# Reshaping a Nanobody Interface on a Recombinase Domain

## The target and its site

The target is a recombinase domain-containing protein from Phreatobacter, possibly one domain of a longer chain. The binder is a nanobody, a single antibody domain that recognizes its target mainly through three loops: CDR1, CDR2 and CDR3. The structures are predicted, and each effect comes from comparing how a structure prediction model scores the interfaces; nothing here is measured.

Target sequence: MTSGKARDDNEMARALFDGFVDAILPVIRDYLAHGTRDHAAIAEAFNARGIPCWGRERWIATDIRMVLSHGQTRQQASTR

Starting nanobody sequence: EVQLVESGGGLVQAGGSLRLSCVASGIIVSKSIMAWYRQPPGNERDWVATIIVVVTNYADSVKGRFTVSRDNAKNTLYLQMNSLEPEDTATYYCWDDRRDIWGQGTLVTVSS

Predicted starting complex, target first:
């Protein structure tokens, strides 16, 4: 019972995180395309805009890299 | 095509509560970066809150008093406003960050 519910909650959490990445990834890529390539600079821009970070109060460069890496993995998986 | 329609504004006494609605068409709210802004009379638009999926962030001036939520079946974004103060008086707008689309706004007036 609790095992099944915990697994359902994990699947929901994963789906929500995937949705978060899908929503924010184009914004990150837009910064990269317009010449803001420093991940720390993108993170600071997000913080100035009030964009929420997953699991953290503020964005740091690591969060930007994590989203980029996760988005690449999802893109490859979905084309398969 | 894409349309955002705010409603739920009105006159309320200080300390009161209101819930604003933003009904969206042409986008999927649950997959979008959505925000609430407000424009006090004679001033610029100020950021209030942003939501991405289930992650939210709030301006310091509204933290603990305002809550963003949504109803996916109705494709509607909400702003629950509690403990309202006269300085909360403004036209409130919902906004689709990626498309840079605004609603028409809904006026909230908080009397002392």

Residues are numbered sequentially along each chain, so nanobody positions do not follow a standard antibody scheme.

The target's site has a greasy helical part, including Leu16, Phe20, Ala23, Ile24, Pro26 and Val27, and a loop running from Gly50 to Trp54. Two charged residues, Asp30 and Arg49, also lie there. In the starting model, CDR2 supplies most of the contacts. Its Val53, Val54 and Val55 cover Leu16, Phe20, Pro52 and Trp54, while the side chain of Asn57 hydrogen-bonds to the backbone of target Gly50. From CDR3, Asp97 forms a salt bridge with target Arg49. This starting nanobody is the first baseline.

## D97W + R98F

The first mutant changes two neighbors in CDR3. In the baseline, Asp97 pairs with target Arg49, and Arg98 lies against target Pro26. The binder bearing D97W + R98F is predicted to underperform the baseline by a wide margin, so the baseline stands. The model gives no reliable placement for either aromatic residue. A likely factor is charge: Trp97 cannot replace the salt bridge to Arg49. The two effects cannot be separated.

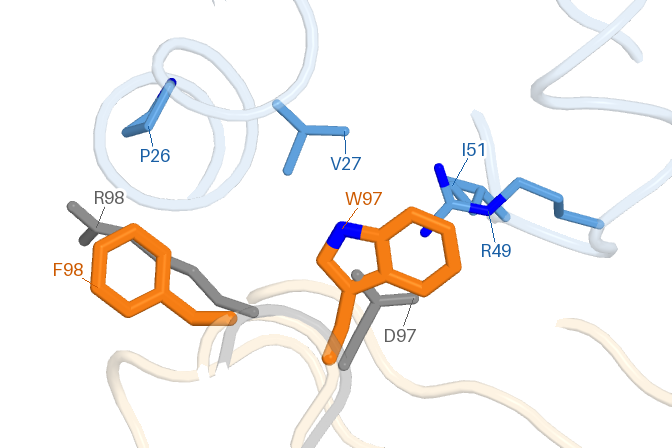
Close-up of D97W + R98F laid onto the earlier design's pose, with the old side chains in gray, the new ones in orange and target residues Pro26, Val27, Arg49 and Ile51 in blue. These views use one predicted model apiece and draw its polar contacts as dashes; the text follows the consensus of the predictions, so the two can differ.

## V55L + T56I

Both substitutions are in CDR2. Val55 touches target Phe20, Pro52 and Trp54; Thr56 only grazes Pro52. Following V55L + T56I, the target is predicted to be bound better than by the baseline, and both substitutions are carried forward.

Leu55 keeps all three of Val55's contacts, and Ile56 still only grazes Pro52. Elsewhere, Ile52 now reaches target Ala23 and Ile24, while Val54 loses Trp54 and Asn57 loses its packing on Gly50 but keeps its hydrogen bond. The extra hydrophobic bulk probably suits this greasy surface, though the pair shares the credit.

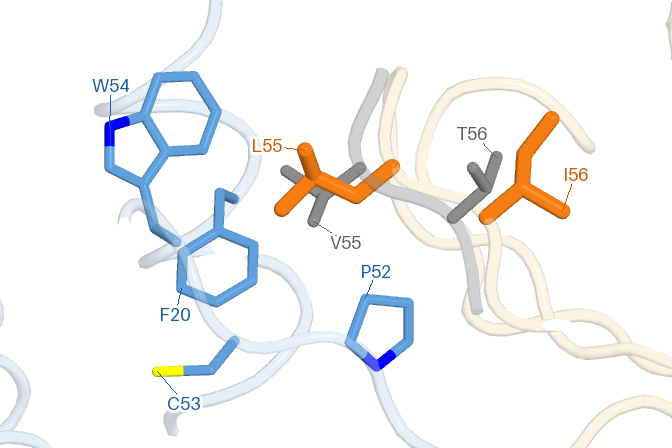
Close-up of V55L + T56I beside target residues Phe20, Pro52, Cys53 and Trp54.

## I52M

This single substitution is in the middle of CDR2, where Ile52 packs against target Phe20, Ala23, Ile24 and Pro52. For I52M, predicted binding deteriorates sharply relative to the baseline, which is retained. Met52 has no dependable position in the model. Since methionine is also hydrophobic, greasiness alone seems insufficient here; the compact, branched shape of isoleucine may matter.

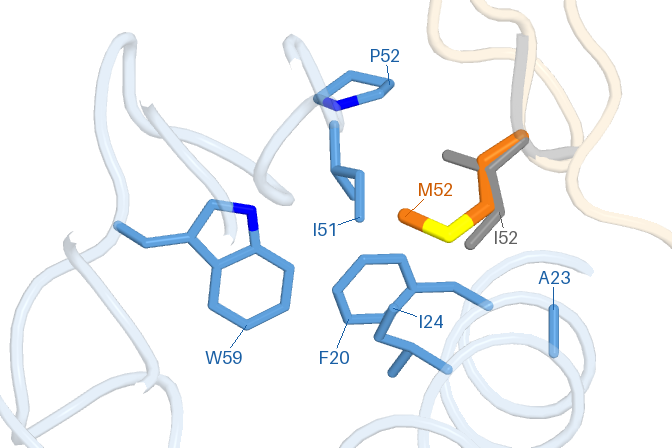
Close-up of I52M beside target residues Phe20, Ala23, Ile24, Ile51, Pro52 and Trp59.

## T50I + I56L + D97M

This mutant alters two CDR2 positions and one in CDR3. Thr50 packs on target Pro52, Ile56 grazes the same proline, and Asp97 holds its salt bridge with Arg49. For the T50I + I56L + D97M variant, the predicted strength of binding shrinks greatly, and none of the three is kept. No new contact can be read with confidence. Methionine is uncharged and cannot pair with Arg49, which may contribute, but the shares of the three substitutions remain unknown.

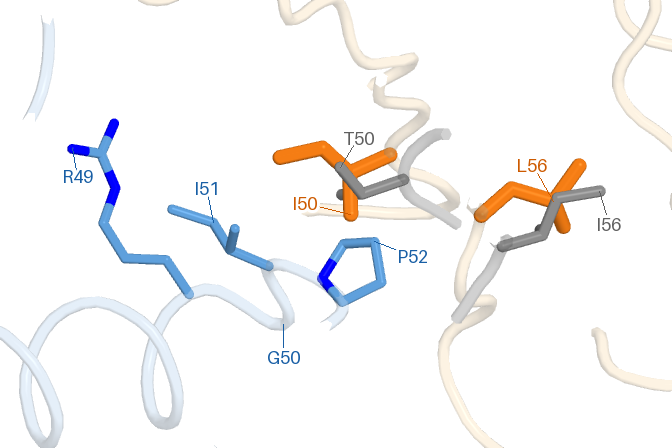
Close-up of T50I and I56L beside target residues Arg49, Gly50, Ile51 and Pro52.

## L55Y + D97T + R98K

Here one CDR2 residue and two CDR3 residues change together. Leu55 covers target Phe20, Pro52 and Trp54; Asp97 pairs with Arg49; Arg98 packs on Pro26 and Val27. Predicted binding affinity following L55Y + D97T + R98K turns out much lower, and the baseline remains in place. The modelled positions of all three new side chains are too uncertain to interpret. Thr97 is polar but uncharged, so loss of the salt bridge is again a plausible part of the cause.

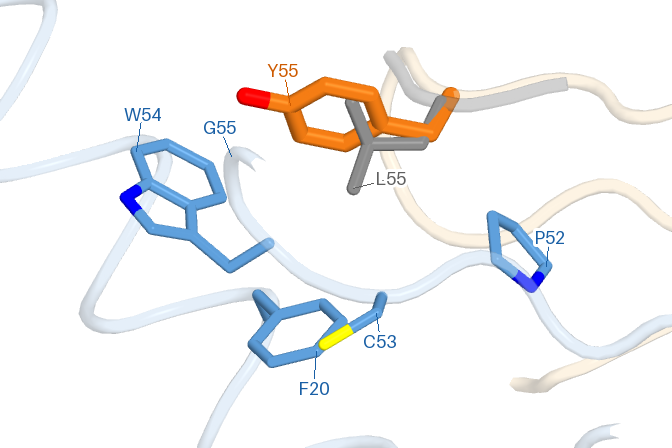
Close-up of L55Y beside target residues Phe20, Pro52, Cys53, Trp54 and Gly55.

## I56V + N57S

Two adjacent CDR2 residues are replaced. Ile56 has only marginal contact with target Pro52, whereas Asn57 packs on Pro52 and uses its side chain to hydrogen-bond to the backbone of Gly50. The binder bearing I56V + N57S is expected to fall far short of the baseline, and neither substitution is adopted. The interface is not confidently modelled. Serine is polar but shorter than asparagine, so it may fail to span the same gap; the pairing with I56V leaves this unproven.

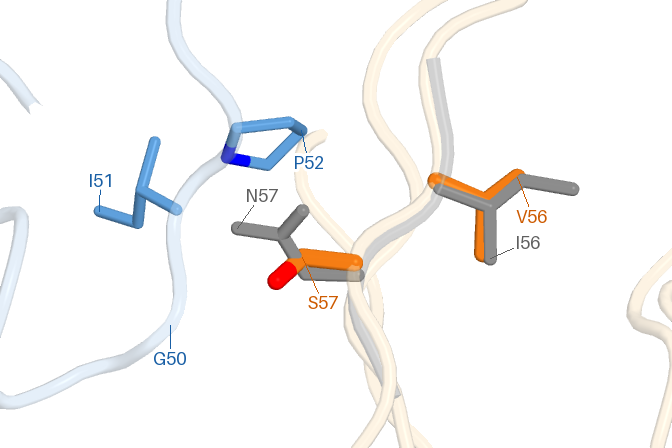
Close-up of I56V and N57S beside target residues Gly50, Ile51 and Pro52.

## R98K

This mutant tests a single CDR3 substitution that preserves positive charge. Arg98 packs on target Pro26 and Val27. Following R98K, the target is predicted to be bound much worse than by the baseline, which therefore keeps Arg98. Lys98 makes no lasting contact with the target, and Val53 loses Leu16. Positive charge alone evidently does not reproduce arginine's modelled role; its larger, flatter end group may cover the hydrophobic surface better.

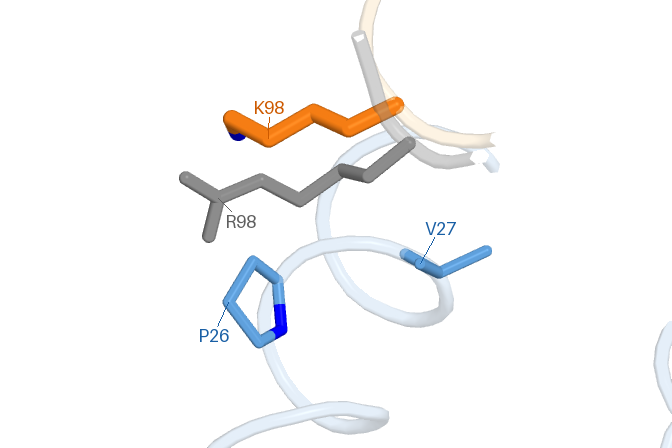
Close-up of R98K beside target residues Pro26 and Val27.

## S32A + I33V + M34L

Three consecutive CDR1 residues change. Only Ile33 has a steady contact, with target Ile24; Ser32 and Met34 have none. For S32A + I33V + M34L, predicted binding improves relative to the baseline, and all three substitutions are carried forward.

Val33 now packs on target Ile51 instead of Ile24, while Ala32 and Leu34 still touch nothing steadily. In CDR2, the side chain of Thr50 gains a hydrogen bond to the backbone of Arg49 and packing on Gly50, although Val53 loses Leu16. A slightly smaller residue at position 33 may let the loops settle differently, but the gain belongs to the trio.

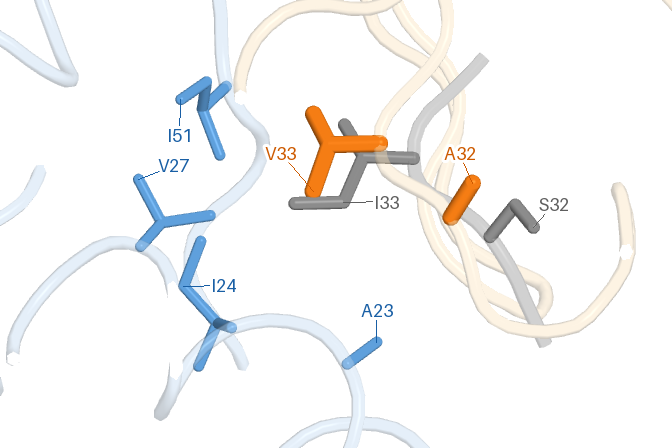
Close-up of S32A and I33V beside target residues Ala23, Ile24, Val27 and Ile51.

## L55F + N57E

Two CDR2 contacts are altered. Leu55 packs on target Phe20, Pro52 and Trp54; Asn57 packs on Pro52 and hydrogen-bonds to the backbone of Gly50. For the L55F + N57E variant, the modelled strength of binding drops heavily, and the baseline is unchanged. Neither new side chain has a trustworthy placement. Glutamate brings a negative charge where a neutral side chain had fitted, a possible cause, but the effect of Phe55 is not isolated.

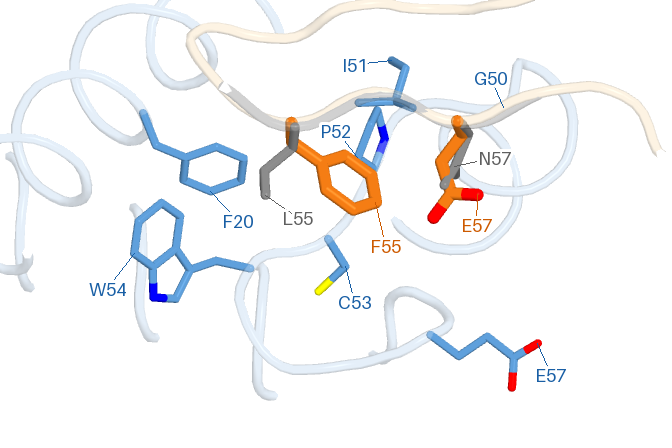
Close-up of L55F + N57E laid onto the earlier design's pose, beside target residues Phe20, Gly50, Ile51, Pro52, Cys53, Trp54 and Glu57.

## V33I + L55N + D97L

This mutant returns position 33 to isoleucine and changes one residue in each of the other two CDRs. Val33 packs on target Ile51, Leu55 on Phe20, Pro52 and Trp54, and Asp97 pairs with Arg49. Predicted affinity following V33I + L55N + D97L turns out far lower, and the baseline keeps its residues.

This time the contacts are readable. Ile33 moves back to Ala23 and Ile24. Asn55 retains only Pro52, consistent with a polar side chain suiting a greasy patch poorly. Leu97 packs on Val27, Arg49 and Ile51 but forfeits the salt bridge. Thr50 also loses its hydrogen bond to Arg49 and its packing on Gly50 and Ile51.

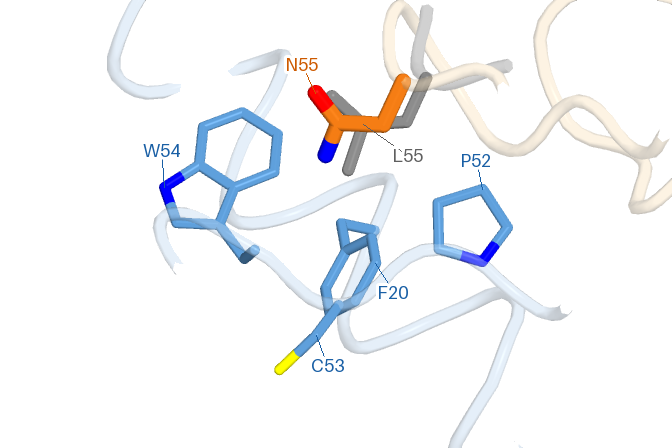
Close-up of L55N beside target residues Phe20, Pro52, Cys53 and Trp54.

## W95Q

A single residue at the start of CDR3 changes. Trp95 merely grazes target Arg49. The binder bearing W95Q is predicted to outperform the baseline, and Gln95 is carried forward. Gln95 has no steady contact with the target, so the contacts do not explain the gain.

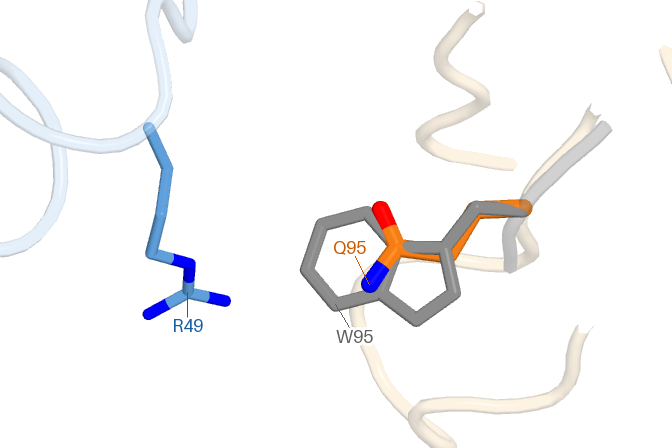
Close-up of W95Q beside target residue Arg49.

## T50Y + L55F

Two CDR2 residues become aromatic. Thr50 packs on target Gly50, Ile51 and Pro52, and its side chain hydrogen-bonds to the backbone of Arg49; Leu55 covers Phe20, Pro52 and Trp54. Following T50Y + L55F, the target is expected to be bound much less well than by the baseline, which stays as it is. The model cannot place either ring confidently. Crowding is a reasonable suspicion, since both replacements are considerably bulkier, but the two are not separated.

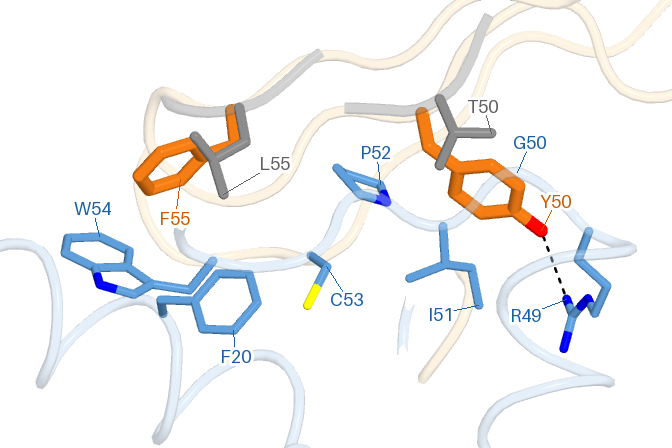
Close-up of T50Y + L55F beside target residues Phe20, Arg49, Gly50, Ile51, Pro52, Cys53 and Trp54.

## N57F

This substitution tests position 57 alone. Asn57 packs on target Pro52 and hydrogen-bonds through its side chain to the backbone of Gly50. For N57F, predicted binding deteriorates severely relative to the baseline, and Asn57 is kept. Phe57 has no reliable pose. Its side chain cannot form a hydrogen bond like asparagine's, which is the likeliest loss.

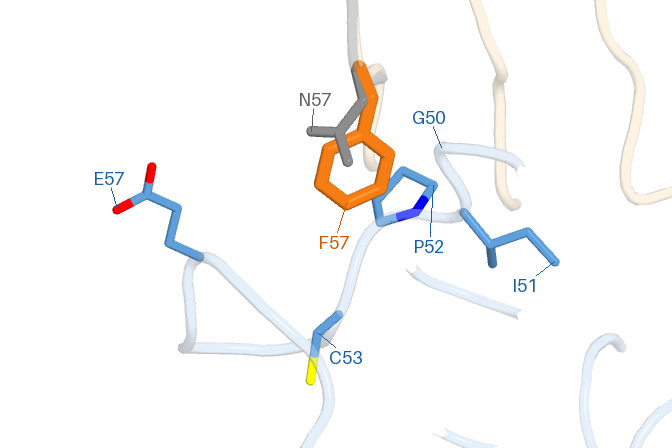
Close-up of N57F laid onto the earlier design's pose, beside target residues Gly50, Ile51, Pro52, Cys53 and Glu57.

## L55P + R98F

One CDR2 and one CDR3 residue change. Leu55 packs on target Phe20, Pro52 and Trp54. Arg98 packs on Pro26 and Val27 and, in the current baseline, also forms a salt bridge with Asp30. For the L55P + R98F variant, the predicted strength of binding falls steeply, and neither substitution is retained. The new contacts are unresolved. Phe98 cannot form the salt bridge with Asp30, though Pro55 may be equally to blame.

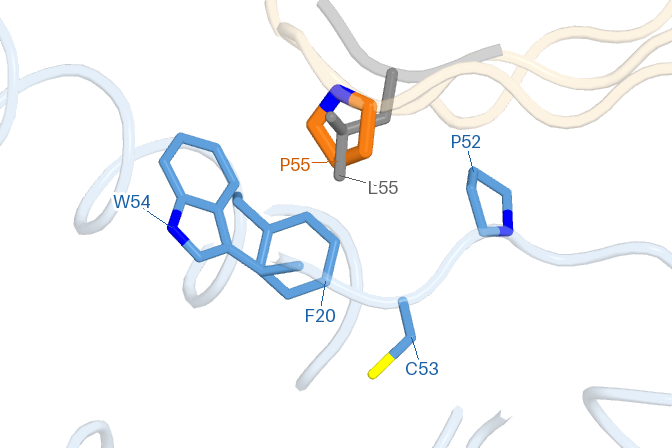
Close-up of L55P beside target residues Phe20, Pro52, Cys53 and Trp54.

## V54D + L55S + Q95W

This mutant changes two CDR2 residues and restores tryptophan at position 95. Val54 has slight contact with target Leu16, Leu55 covers Phe20, Pro52 and Trp54, and Gln95 touches nothing steadily. Computed affinity following V54D + L55S + Q95W turns out far lower, so the baseline persists. Asp54 still only skims Leu16, Ser55 keeps Pro52 alone, and Trp95 again grazes Arg49. The small, polar Ser55 probably leaves the hydrophobic patch under-covered, but three changes share the result.

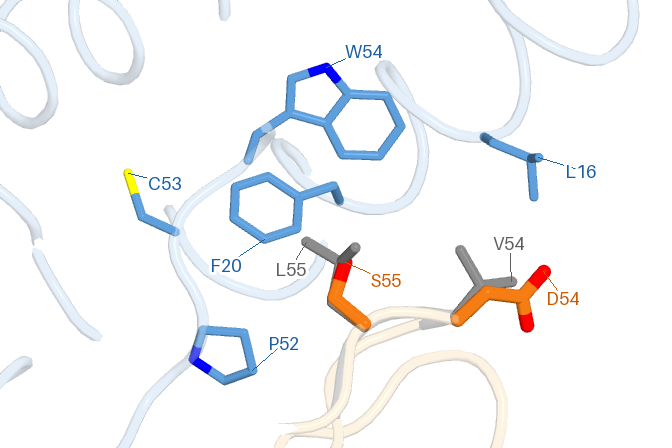
Close-up of V54D and L55S beside target residues Leu16, Phe20, Pro52, Cys53 and Trp54.

## V54M + N57M

Two CDR2 residues become methionine. Val54 lightly touches target Leu16; Asn57 packs on Pro52 and hydrogen-bonds to the backbone of Gly50. The binder bearing V54M + N57M is predicted to perform far worse than the baseline, and both original residues stay. No confident contacts emerge. Met57 cannot supply asparagine's hydrogen bond, a probable contributor, while the effect of Met54 stays unknown.

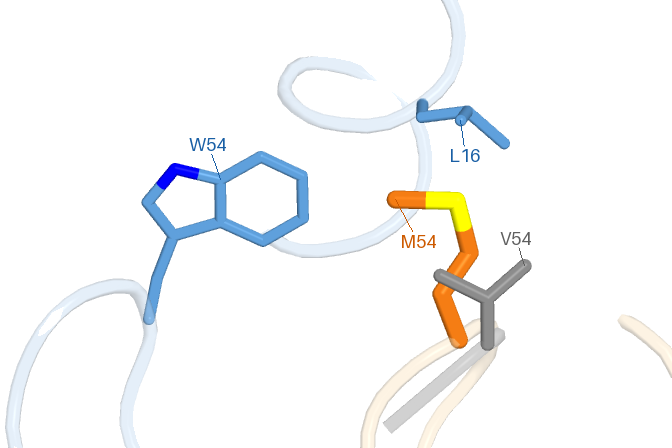
Close-up of V54M laid onto the earlier design's pose, beside target residues Leu16 and Trp54.

## The final design

The overall best is the baseline carrying S32A + I33V + M34L + V55L + T56I + W95Q. It is predicted to bind far better than the starting nanobody, and its modelled interface is confident.

Final nanobody sequence: EVQLVESGGGLVQAGGSLRLSCVASGIIVSKAVLAWYRQPPGNERDWVATIIVVLINYADSVKGRFTVSRDNAKNTLYLQMNSLEPEDTATYYCQDDRRDIWGQGTLVTVSS

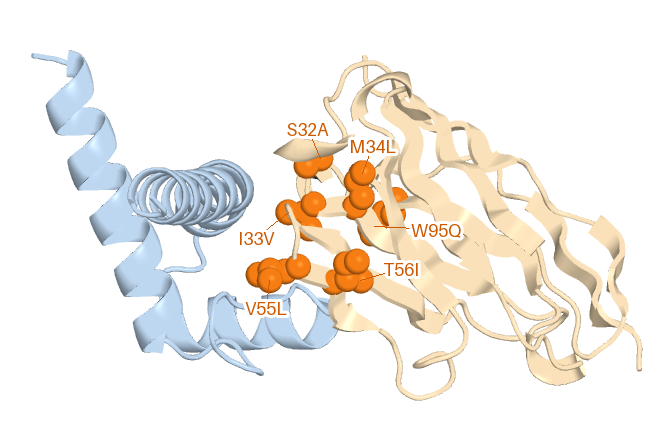
The whole final complex, with the target in pale blue, the binder in pale orange and the side chains that differ from the start shown as orange spheres.

## What this target wants from a binder

The predictions favor a hydrophobic CDR2 center flanked by specific polar contacts. Position 52 favors isoleucine, which covers Phe20, Ala23, Ile24 and Pro52; methionine alone is predicted to be much worse. Position 55 favors leucine against Phe20, Pro52 and Trp54. Polar, aromatic and proline replacements there all appear in losing mutants, but always with other changes.

Position 57 calls for asparagine, whose side chain reaches the Gly50 backbone. Phenylalanine fails on its own, and serine, glutamate and methionine fail in combinations. Thr50 also seems worth keeping for its contacts with the loop, although its isoleucine and tyrosine replacements were never tested alone.

In CDR3, position 98 needs arginine, not merely a positive charge, as the lysine substitution shows. Asp97 matches target Arg49, and all four uncharged replacements occur in losing combinations. Glutamine at position 95 is favored over tryptophan for reasons the contacts do not reveal. In CDR1, valine at position 33 belongs to a favorable trio, so its own value is uncertain.

The main things to avoid are breaking the Asn57 hydrogen bond, replacing Arg98, and assuming that any hydrophobic side chain can stand in for Ile52. Losing the Asp97 charge or placing polar or bulky aromatic groups at position 55 also looks unwise, with less certainty.